The target is an IPExxxVDY family protein from a Bacteroidota bacterium, or possibly one domain of it: MAKFTLDIEYDYDFNLIGLCCHARDYKICWSINNYLGFDFTRQDNLKLITKVSTSEFSFFYYEDEDAQQEYSLISNRGTGGLLLPEQKQADYFLKLSGPVSNKQMERLIGKLKELDIIITAFPIEVEHLKSKQNLLLE

The starting design is an 89-residue minibinder: GDIAVFNISEDYFVVRLRHRGILVIVPEDADEAEKFGEGYSEEQVEEVIEVLEEIRDYARREGNERLLRLVEIHLRFLRERLRELRAAQ

Backbone model:
Amino acid sequence: MAKFTLDIEYDYDFNLIGLCCHARDYKICWSINNYLGFDFTRQDNLKLITKVSTSEFSFFYYEDEDAQQEYSLISNRGTGGLLLPEQKQADYFLKLSGPVSNKQMERLIGKLKELDIIITAFPIEVEHLKSKQNLLLE
Amino acid sequence: GDIAVFNISEDYFVVRLRHRGILVIVPEDADEAEKFGEGYSEEQVEEVIEVLEEIRDYARREGNERLLRLVEIHLRFLRERLRELRAAQ
């Protein structure tokens, strides 16, 4: 009887910021790069396939090798629905993987709020999201 | 490599196809397979079949019998759905 399956339980060890922004994806990407000195580049869209829909989301990626941090900028509004339906108020997400302090996160959110195209930016507690599996982008 | 499989809560497999920018959420409960993709267009059904065929081949190579069986059940229903959609044209 094979009653055990040894699966790797994924640890959602990343930070997530919701962005409220009416601008198109390329504009928000460009504004973040210009103001924060990031180097986001467009990737192929993230395609999400679930039992209810297929949907494509704008996807941009930036790696800060010196800080050992990886950033993903992803639209919440896709061709077939929302990436995270429980976060309907967000138009985009900024996902940050790697070592980062709470102070650094507060500074980042503050700088994002300074962009005139960003209505607001807010931290999101990933552990309680029902759709957090949709953020497994590595 | 190019494909990663996560079994996050015994409710579903999450399959990441990195080379294609695709993330697939497959319910573990095989009884859900008949309802998978009920609202898909013909084009979406065709696309998902092609994606699941790649996942099936991967599951076979890795010896992941649970995922393989689950994907094969889904493929059977989706292929039936495709035939139905084409017949309605």
């Amino acid at each position: 009887m094979a009653k055990f399956t040894l699966d790797i339980e994924y640890d959602y060890d990343f930070n997530l910021i919701g962005l409220c922004c009416h601008a198109r994806d390329y504009k928000i990407c460009w504004s973040i790069n210009n103001y924060l000195g990031f180097d986001f580049t467009r990737q192929d869209n993230l395609k999400l396939i679930t039992k209810v829909s297929t949907s494509e989301f704008s996807f941009f990626y930036y790696e800060d090798e010196d800080a050992q941090q990886e950033y993903s900028l992803i639209s919440n509004r896709g061709t077939g629905g929302l990436l995270l339906p429980e976060q309907k108020q967000a138009d985009y997400f900024l996902k940050l993987s790697g070592p980062v302090s709470n102070k650094q996160m507060e500074r980042l959110i503050g700088k994002l709020k300074e962009l005139d195209i960003i209505i607001t930016a807010f931290p999101i507690e990933v552990e309680h999201l029902k759709s957090k599996q949709n953020l497994l982008l590595e | 490599g190019d494909i990663a499989v996560f079994n996050i809560s015994e409710d579903y497999f999450v399959v990441r196809l990195r080379h294609r920018g695709i993330l697939v959420i497959v319910p573990e409960d095989a009884d859900e397979a008949e309802k998978f993709g009920e609202g898909y267009s013909e084009e979406q059904v065709e696309e998902v079949i092609e994606v699941l065929e790649e996942i099936r081949d991967y599951a076979r190579r890795e010896g992941n019998e649970r995922l393989l069986r689950l994907v094969e059940i889904h493929l059977r229903f989706l292929r039936e759905r495709l035939r139905e959609l084409r017949a309605a044209q």

The site centres on an exposed edge of the target's sheet. The binder's third strand pairs with it, making backbone hydrogen bonds from G21, L23 and I25 to target K47 and I49, and binder G37 adds another to target K51. The binder's helices and a loop surround this pairing, while its first two strands face the target's C-terminal stretch, Q133 to E138. The structures and the effects of all substitutions are computed predictions, not measurements. Substitutions are always in the binder, and each trial is compared with the template, the best design up to that point.

In the first trial, D29A scores about level with the starting design. Neither the aspartate nor the alanine in this loop touches the target consistently, so removing the charge has little to disturb. The template is unchanged.

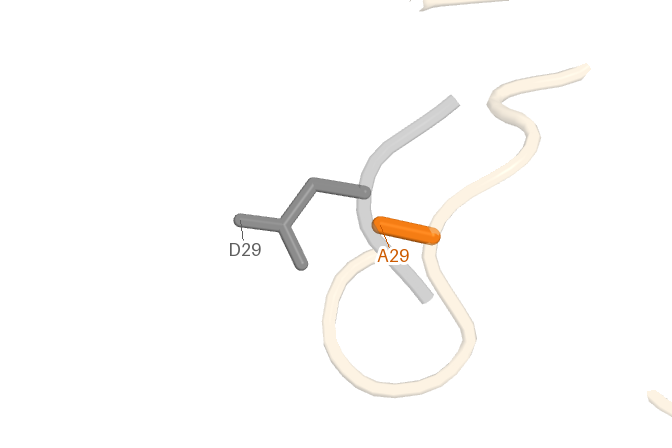
D29A, with no target residue near enough to draw; in the close-ups the old side chain is gray, the new one orange and target residues blue. Here and below, any dashes link polar atoms that lie close in one sampled model; the description keeps to bonds found in a majority of the models.

R16K weakens the modelled interaction. The arginine, on the second strand, lies against target L137 and hydrogen-bonds to its backbone. Lysine only rests against target E138, and binder R18 loses its own bond to that residue's backbone. Since the charge is conserved, the reach and hydrogen-bonding geometry of the guanidinium group probably matter here.

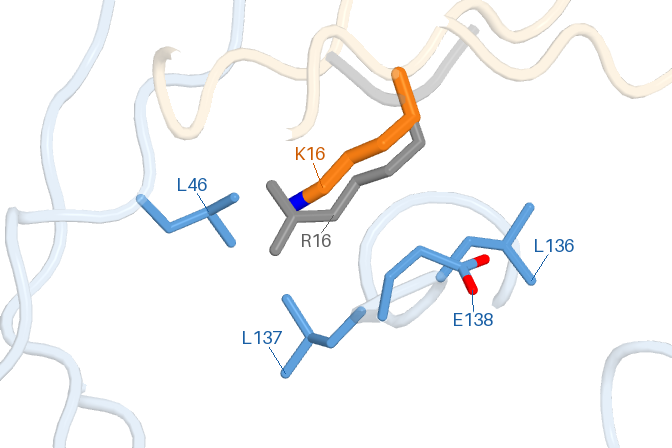
R16K with target L46, L136, L137 and E138.

I22V + L23W scores far below the template. On the pairing strand, valine keeps the isoleucine's contacts with target K47 and I49. Tryptophan retains the backbone bonds but leaves target L48 and N134 for L136 to E138, while binder F6, V14 and R16 each lose a contact with the C-terminal stretch. The large ring may be crowding that region, though this trial cannot separate the two changes.

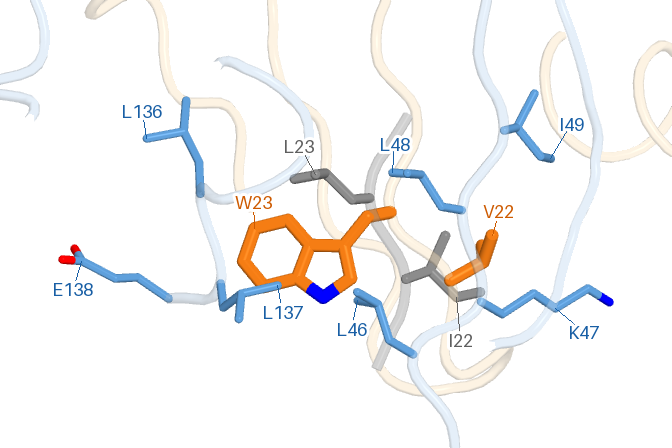
L23W and I22V with target L46 to I49 and L136 to E138.

With G21Y + K35Q, the design is expected to be a much weaker binder. G21 forms one end of the strand pairing, at target K47, whereas K35 in the first helix only grazes target K51. The variant cannot be placed reliably on the target, so there are no new contacts to explain the loss.

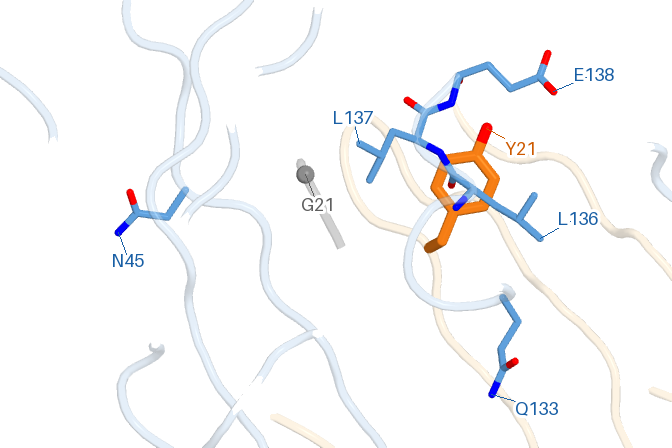
G21Y laid onto the template's pose, with target N45, Q133 and L136 to E138.

L23P + E32Y also scores far below the template, and its position on the target is uncertain. Proline lacks the amide hydrogen needed for full strand pairing, so it is a likely culprit where L23 bonded to target K47 and I49. However, tyrosine also removes the charge that let binder E32 form a salt bridge with target K51.

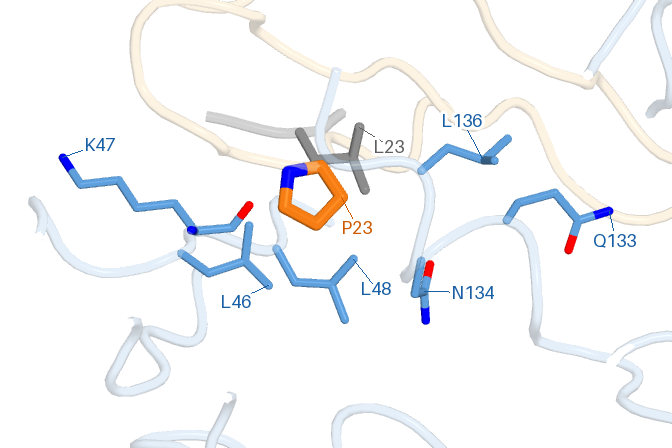
L23P with target L46 to L48, Q133, N134 and L136.

G21A + V48L makes the modelled interaction much weaker, again without a dependable binding mode. Both substitutions add a little bulk, one at the pairing with target K47 and the other where the binder's second helix meets target I49. Either could be responsible.

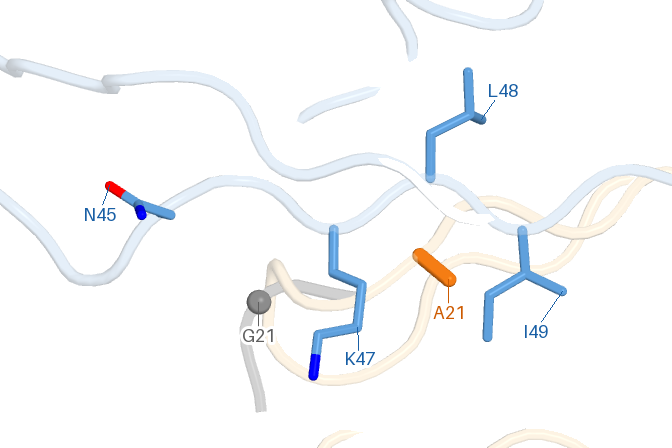
G21A laid onto the template's pose, with target N45 and K47 to I49.

E47S leaves the prediction essentially unchanged. The glutamate, in the second helix, forms a salt bridge with target K47, and serine makes no lasting contact at all. The ion pair appears dispensable, as surface salt bridges often are. The template keeps its glutamate.

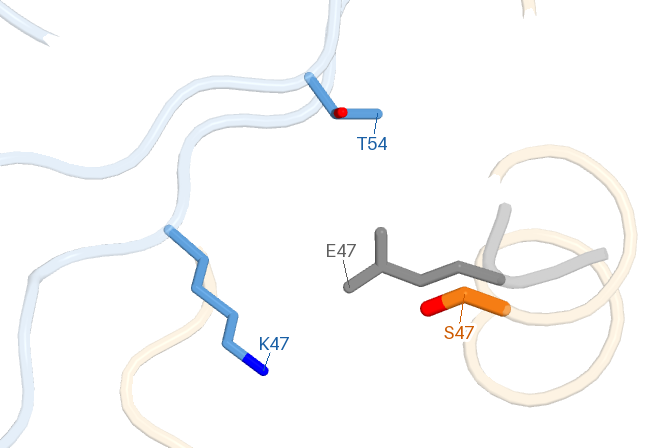
E47S with target K47 and T54.

R18H + F36W scores below the template. In these two loops, histidine preserves the arginine's contacts with target E138, and tryptophan stays on target T50 and K51 while adding a hydrogen bond to the T50 backbone. The contacts do not explain the decline, but they show that extra hydrogen bonds need not improve a design.

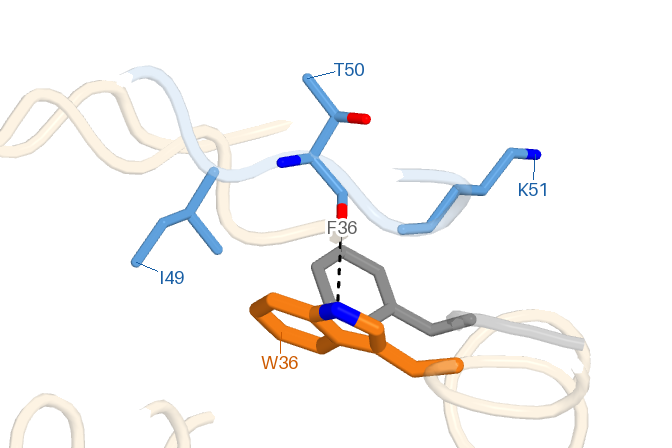
F36W with target I49, T50 and K51.

I22V alone makes no appreciable difference and is not retained. Valine, also β-branched and well suited to a strand, still touches target K47 and I49. This points to L23W as the main cause of the loss when the two were combined.

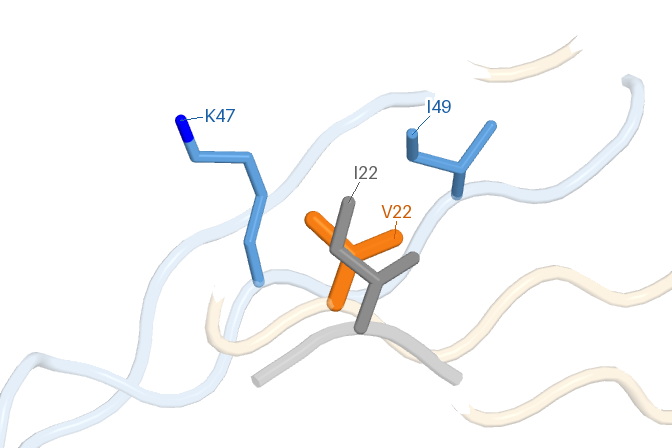
I22V with target K47 and I49.

F6R strengthens the modelled interaction. The phenylalanine, on the first strand, lay against target Y10 and L136. Arginine gives up Y10 but keeps L136, and adds a salt bridge to target D11 and a hydrogen bond to the backbone of target E138. Its aliphatic stem and charged tip seem to suit a spot where a leucine sits among acidic groups. This design becomes the template.

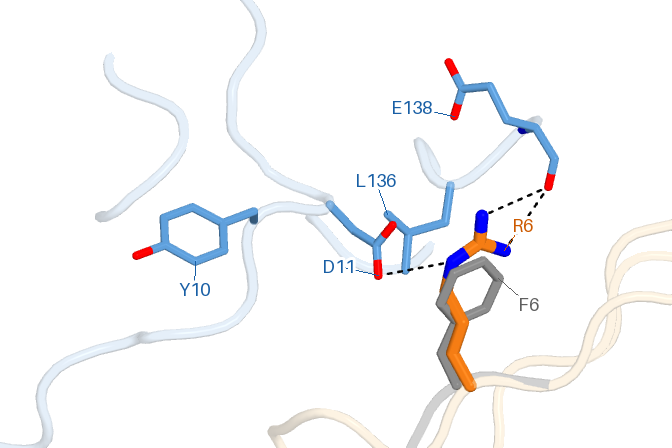
F6R with target Y10, D11, L136 and E138.

R6L scores far below the new template. Leucine still touches target L136 but can make neither polar interaction. Together with the phenylalanine result, this suggests that the arginine's advantage lies in bridging target D11 and E138.

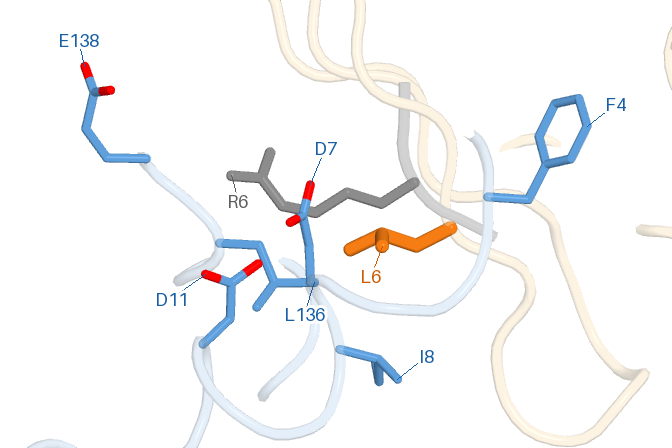
R6L with target F4, D7, I8, D11, L136 and E138.

With K35E, predicted binding stays about the same. The lysine scarcely reached target K51, while glutamate lies against it and forms a salt bridge. Binder E32 already pairs with that lysine, so a second acid may add little, and it is not adopted.

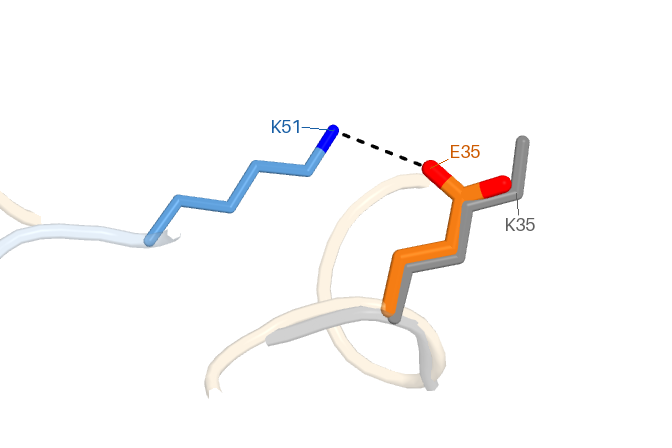
K35E with target K51.

I22F scores on a par with the template and is not kept. The ring contacts target K47 and I49 as isoleucine did, while binder E47 loses its salt bridge to target K47, again without evident cost. Position 22 thus accepts both smaller and larger hydrophobic side chains.

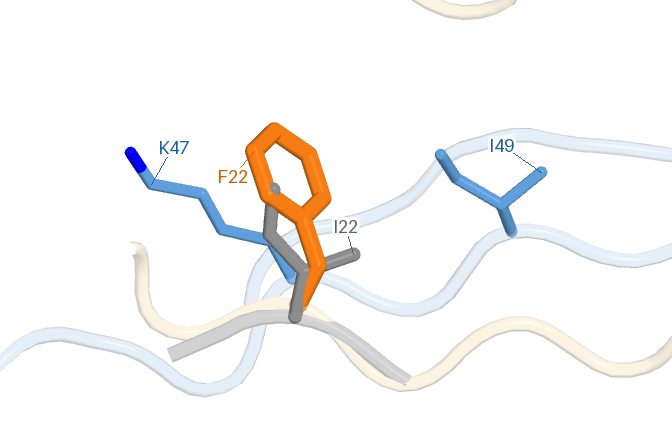
I22F with target K47 and I49.

Y12T + V24Y is expected to be a far weaker binder. On the second strand, threonine loses the tyrosine's contact with target Q133. On the third, the new tyrosine meets target I49 as valine did, but with much more bulk to accommodate. Lost packing and crowding are both plausible, and neither is tested alone.

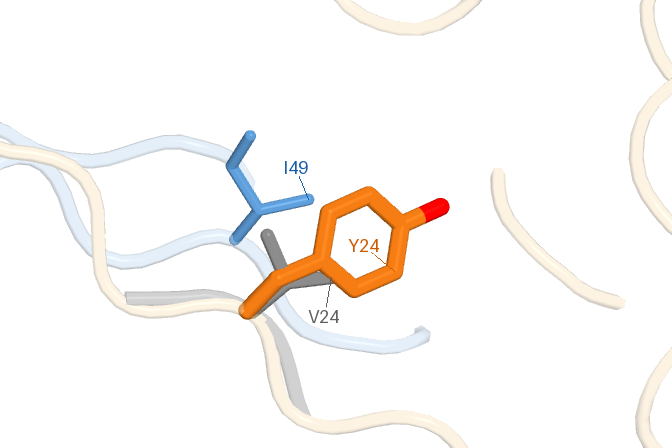
V24Y with target I49.

F36I gives a weaker modelled interaction. The phenylalanine covers target T50 and K51, whereas isoleucine reaches only K51, and the salt bridge from binder E32 to that lysine disappears. The flat ring may both cover the strand and help position the lysine.

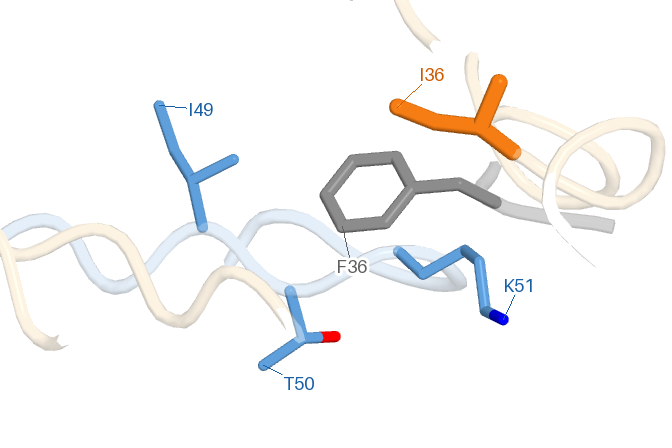
F36I with target I49, T50 and K51.

For I8L, the predicted interaction is much as before. This loop side chain moves from target L136 to target I8, D11 and Y12, apparently exchanging one patch for another of similar value. The template still carries only F6R.

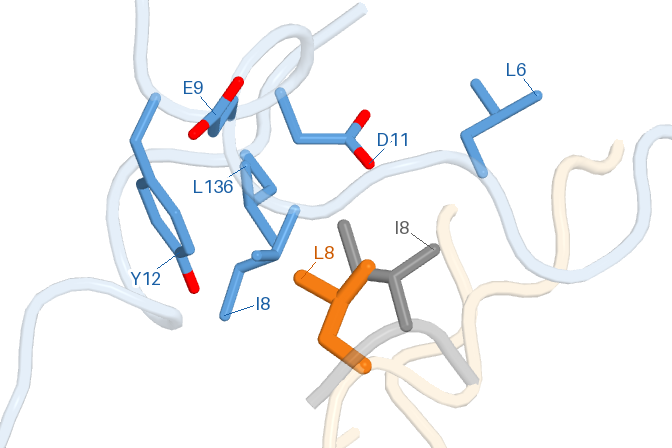
I8L with target L6, I8, E9, D11, Y12 and L136.

G21V + K35Y scores far below the template. The substitutions fall at the pairing with target K47 and beside target K51, but no reliable complex emerges to show what goes amiss. Position 35 tolerated glutamate, which casts some suspicion on the valine, although tyrosine is a very different replacement.

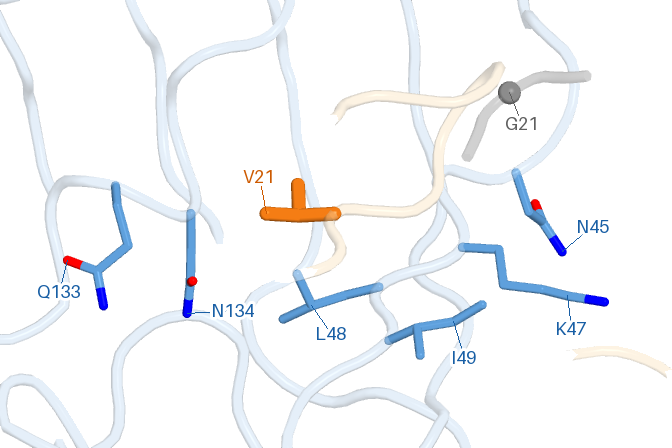
G21V laid onto the template's pose, with target N45, K47 to I49, Q133 and N134.

E32Q has a neutral result and is not carried forward. Glutamine, in the first helix, replaces the salt bridge to target K51 with a hydrogen bond, so an uncharged polar partner seems sufficient.

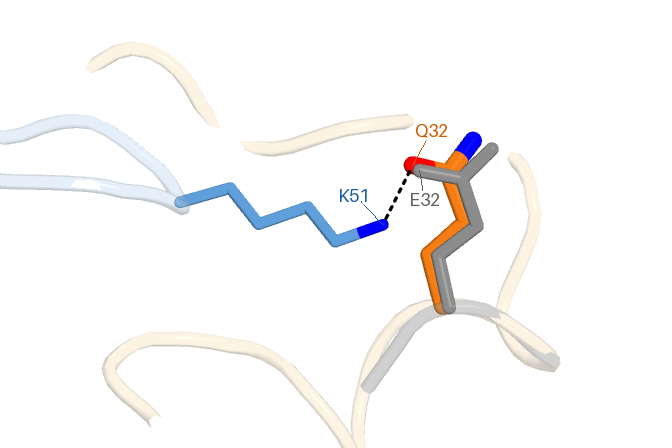
E32Q with target K51.

I8P + G21N scores above the template. Proline keeps the isoleucine's contact with target L136, adds target Y12 and may stiffen the loop. Asparagine preserves the pairing with target K47, hydrogen-bonds to the backbone of target D44 and lies against target N45 and L46. Position 21 can therefore hold a side chain. Asparagine may fit where alanine, valine and tyrosine did not because it offers a compact polar group and tolerates glycine-like backbone angles, but each was tested alongside another change. Both substitutions are kept, and neither can be given sole credit.

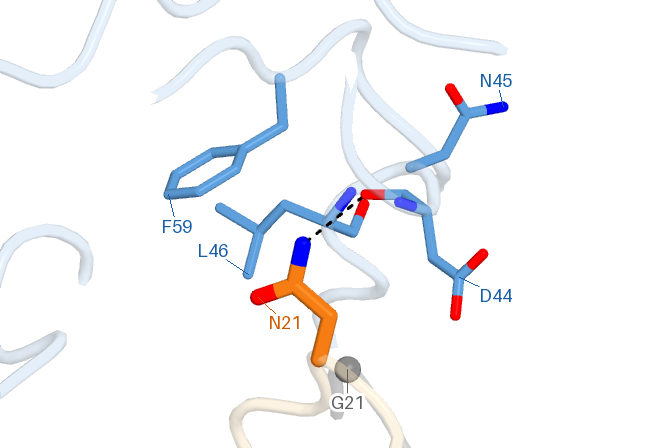
G21N with target D44, N45, L46 and F59.

The best design overall is F6R + I8P + G21N, which has a confidently modelled interface and is predicted to bind far more strongly than the starting design: GDIAVRNPSEDYFVVRLRHRNILVIVPEDADEAEKFGEGYSEEQVEEVIEVLEEIRDYARREGNERLLRLVEIHLRFLRERLRELRAAQ

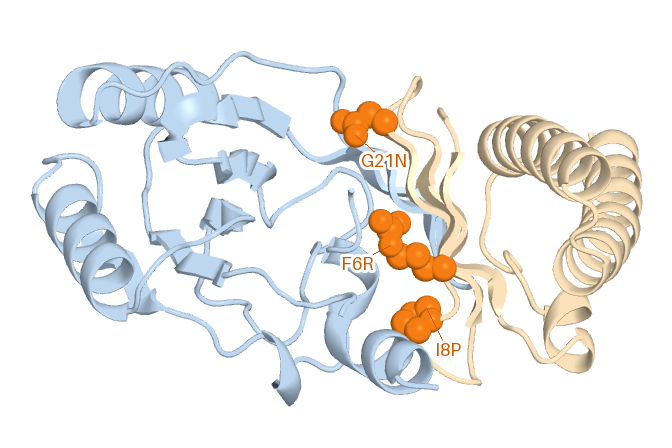
The final complex, with the target pale blue, the binder pale orange and side chains that differ from the start as orange spheres.

Against this target, the predictions favor an intact strand pairing between binder positions 21 to 25 and target K47 to I49. Position 23 does best with leucine, while 22 accepts valine, isoleucine or phenylalanine. Binder V24, V48 and V51 surround target I49, and phenylalanine is preferred at 36, over target T50 and K51. Near the target's C terminus, arginines at 6 and 16 supply hydrogen bonds to the backbone, with R6 also reaching target D11. The favored design keeps binder Y12 and R18 there too, and combines proline at 8 with asparagine at 21.

The predictions disfavor leucine at 6, lysine at 16, isoleucine at 36 and, most likely, tryptophan at 23. On the less certain evidence of paired changes, they also argue against proline at 23, hydrophobic side chains at 21, and extra bulk at 24 or 48. Salt bridges to target K47 and K51 make little predicted difference when changed one at a time, so the charges at binder positions 32, 35 and 47 leave room for variation.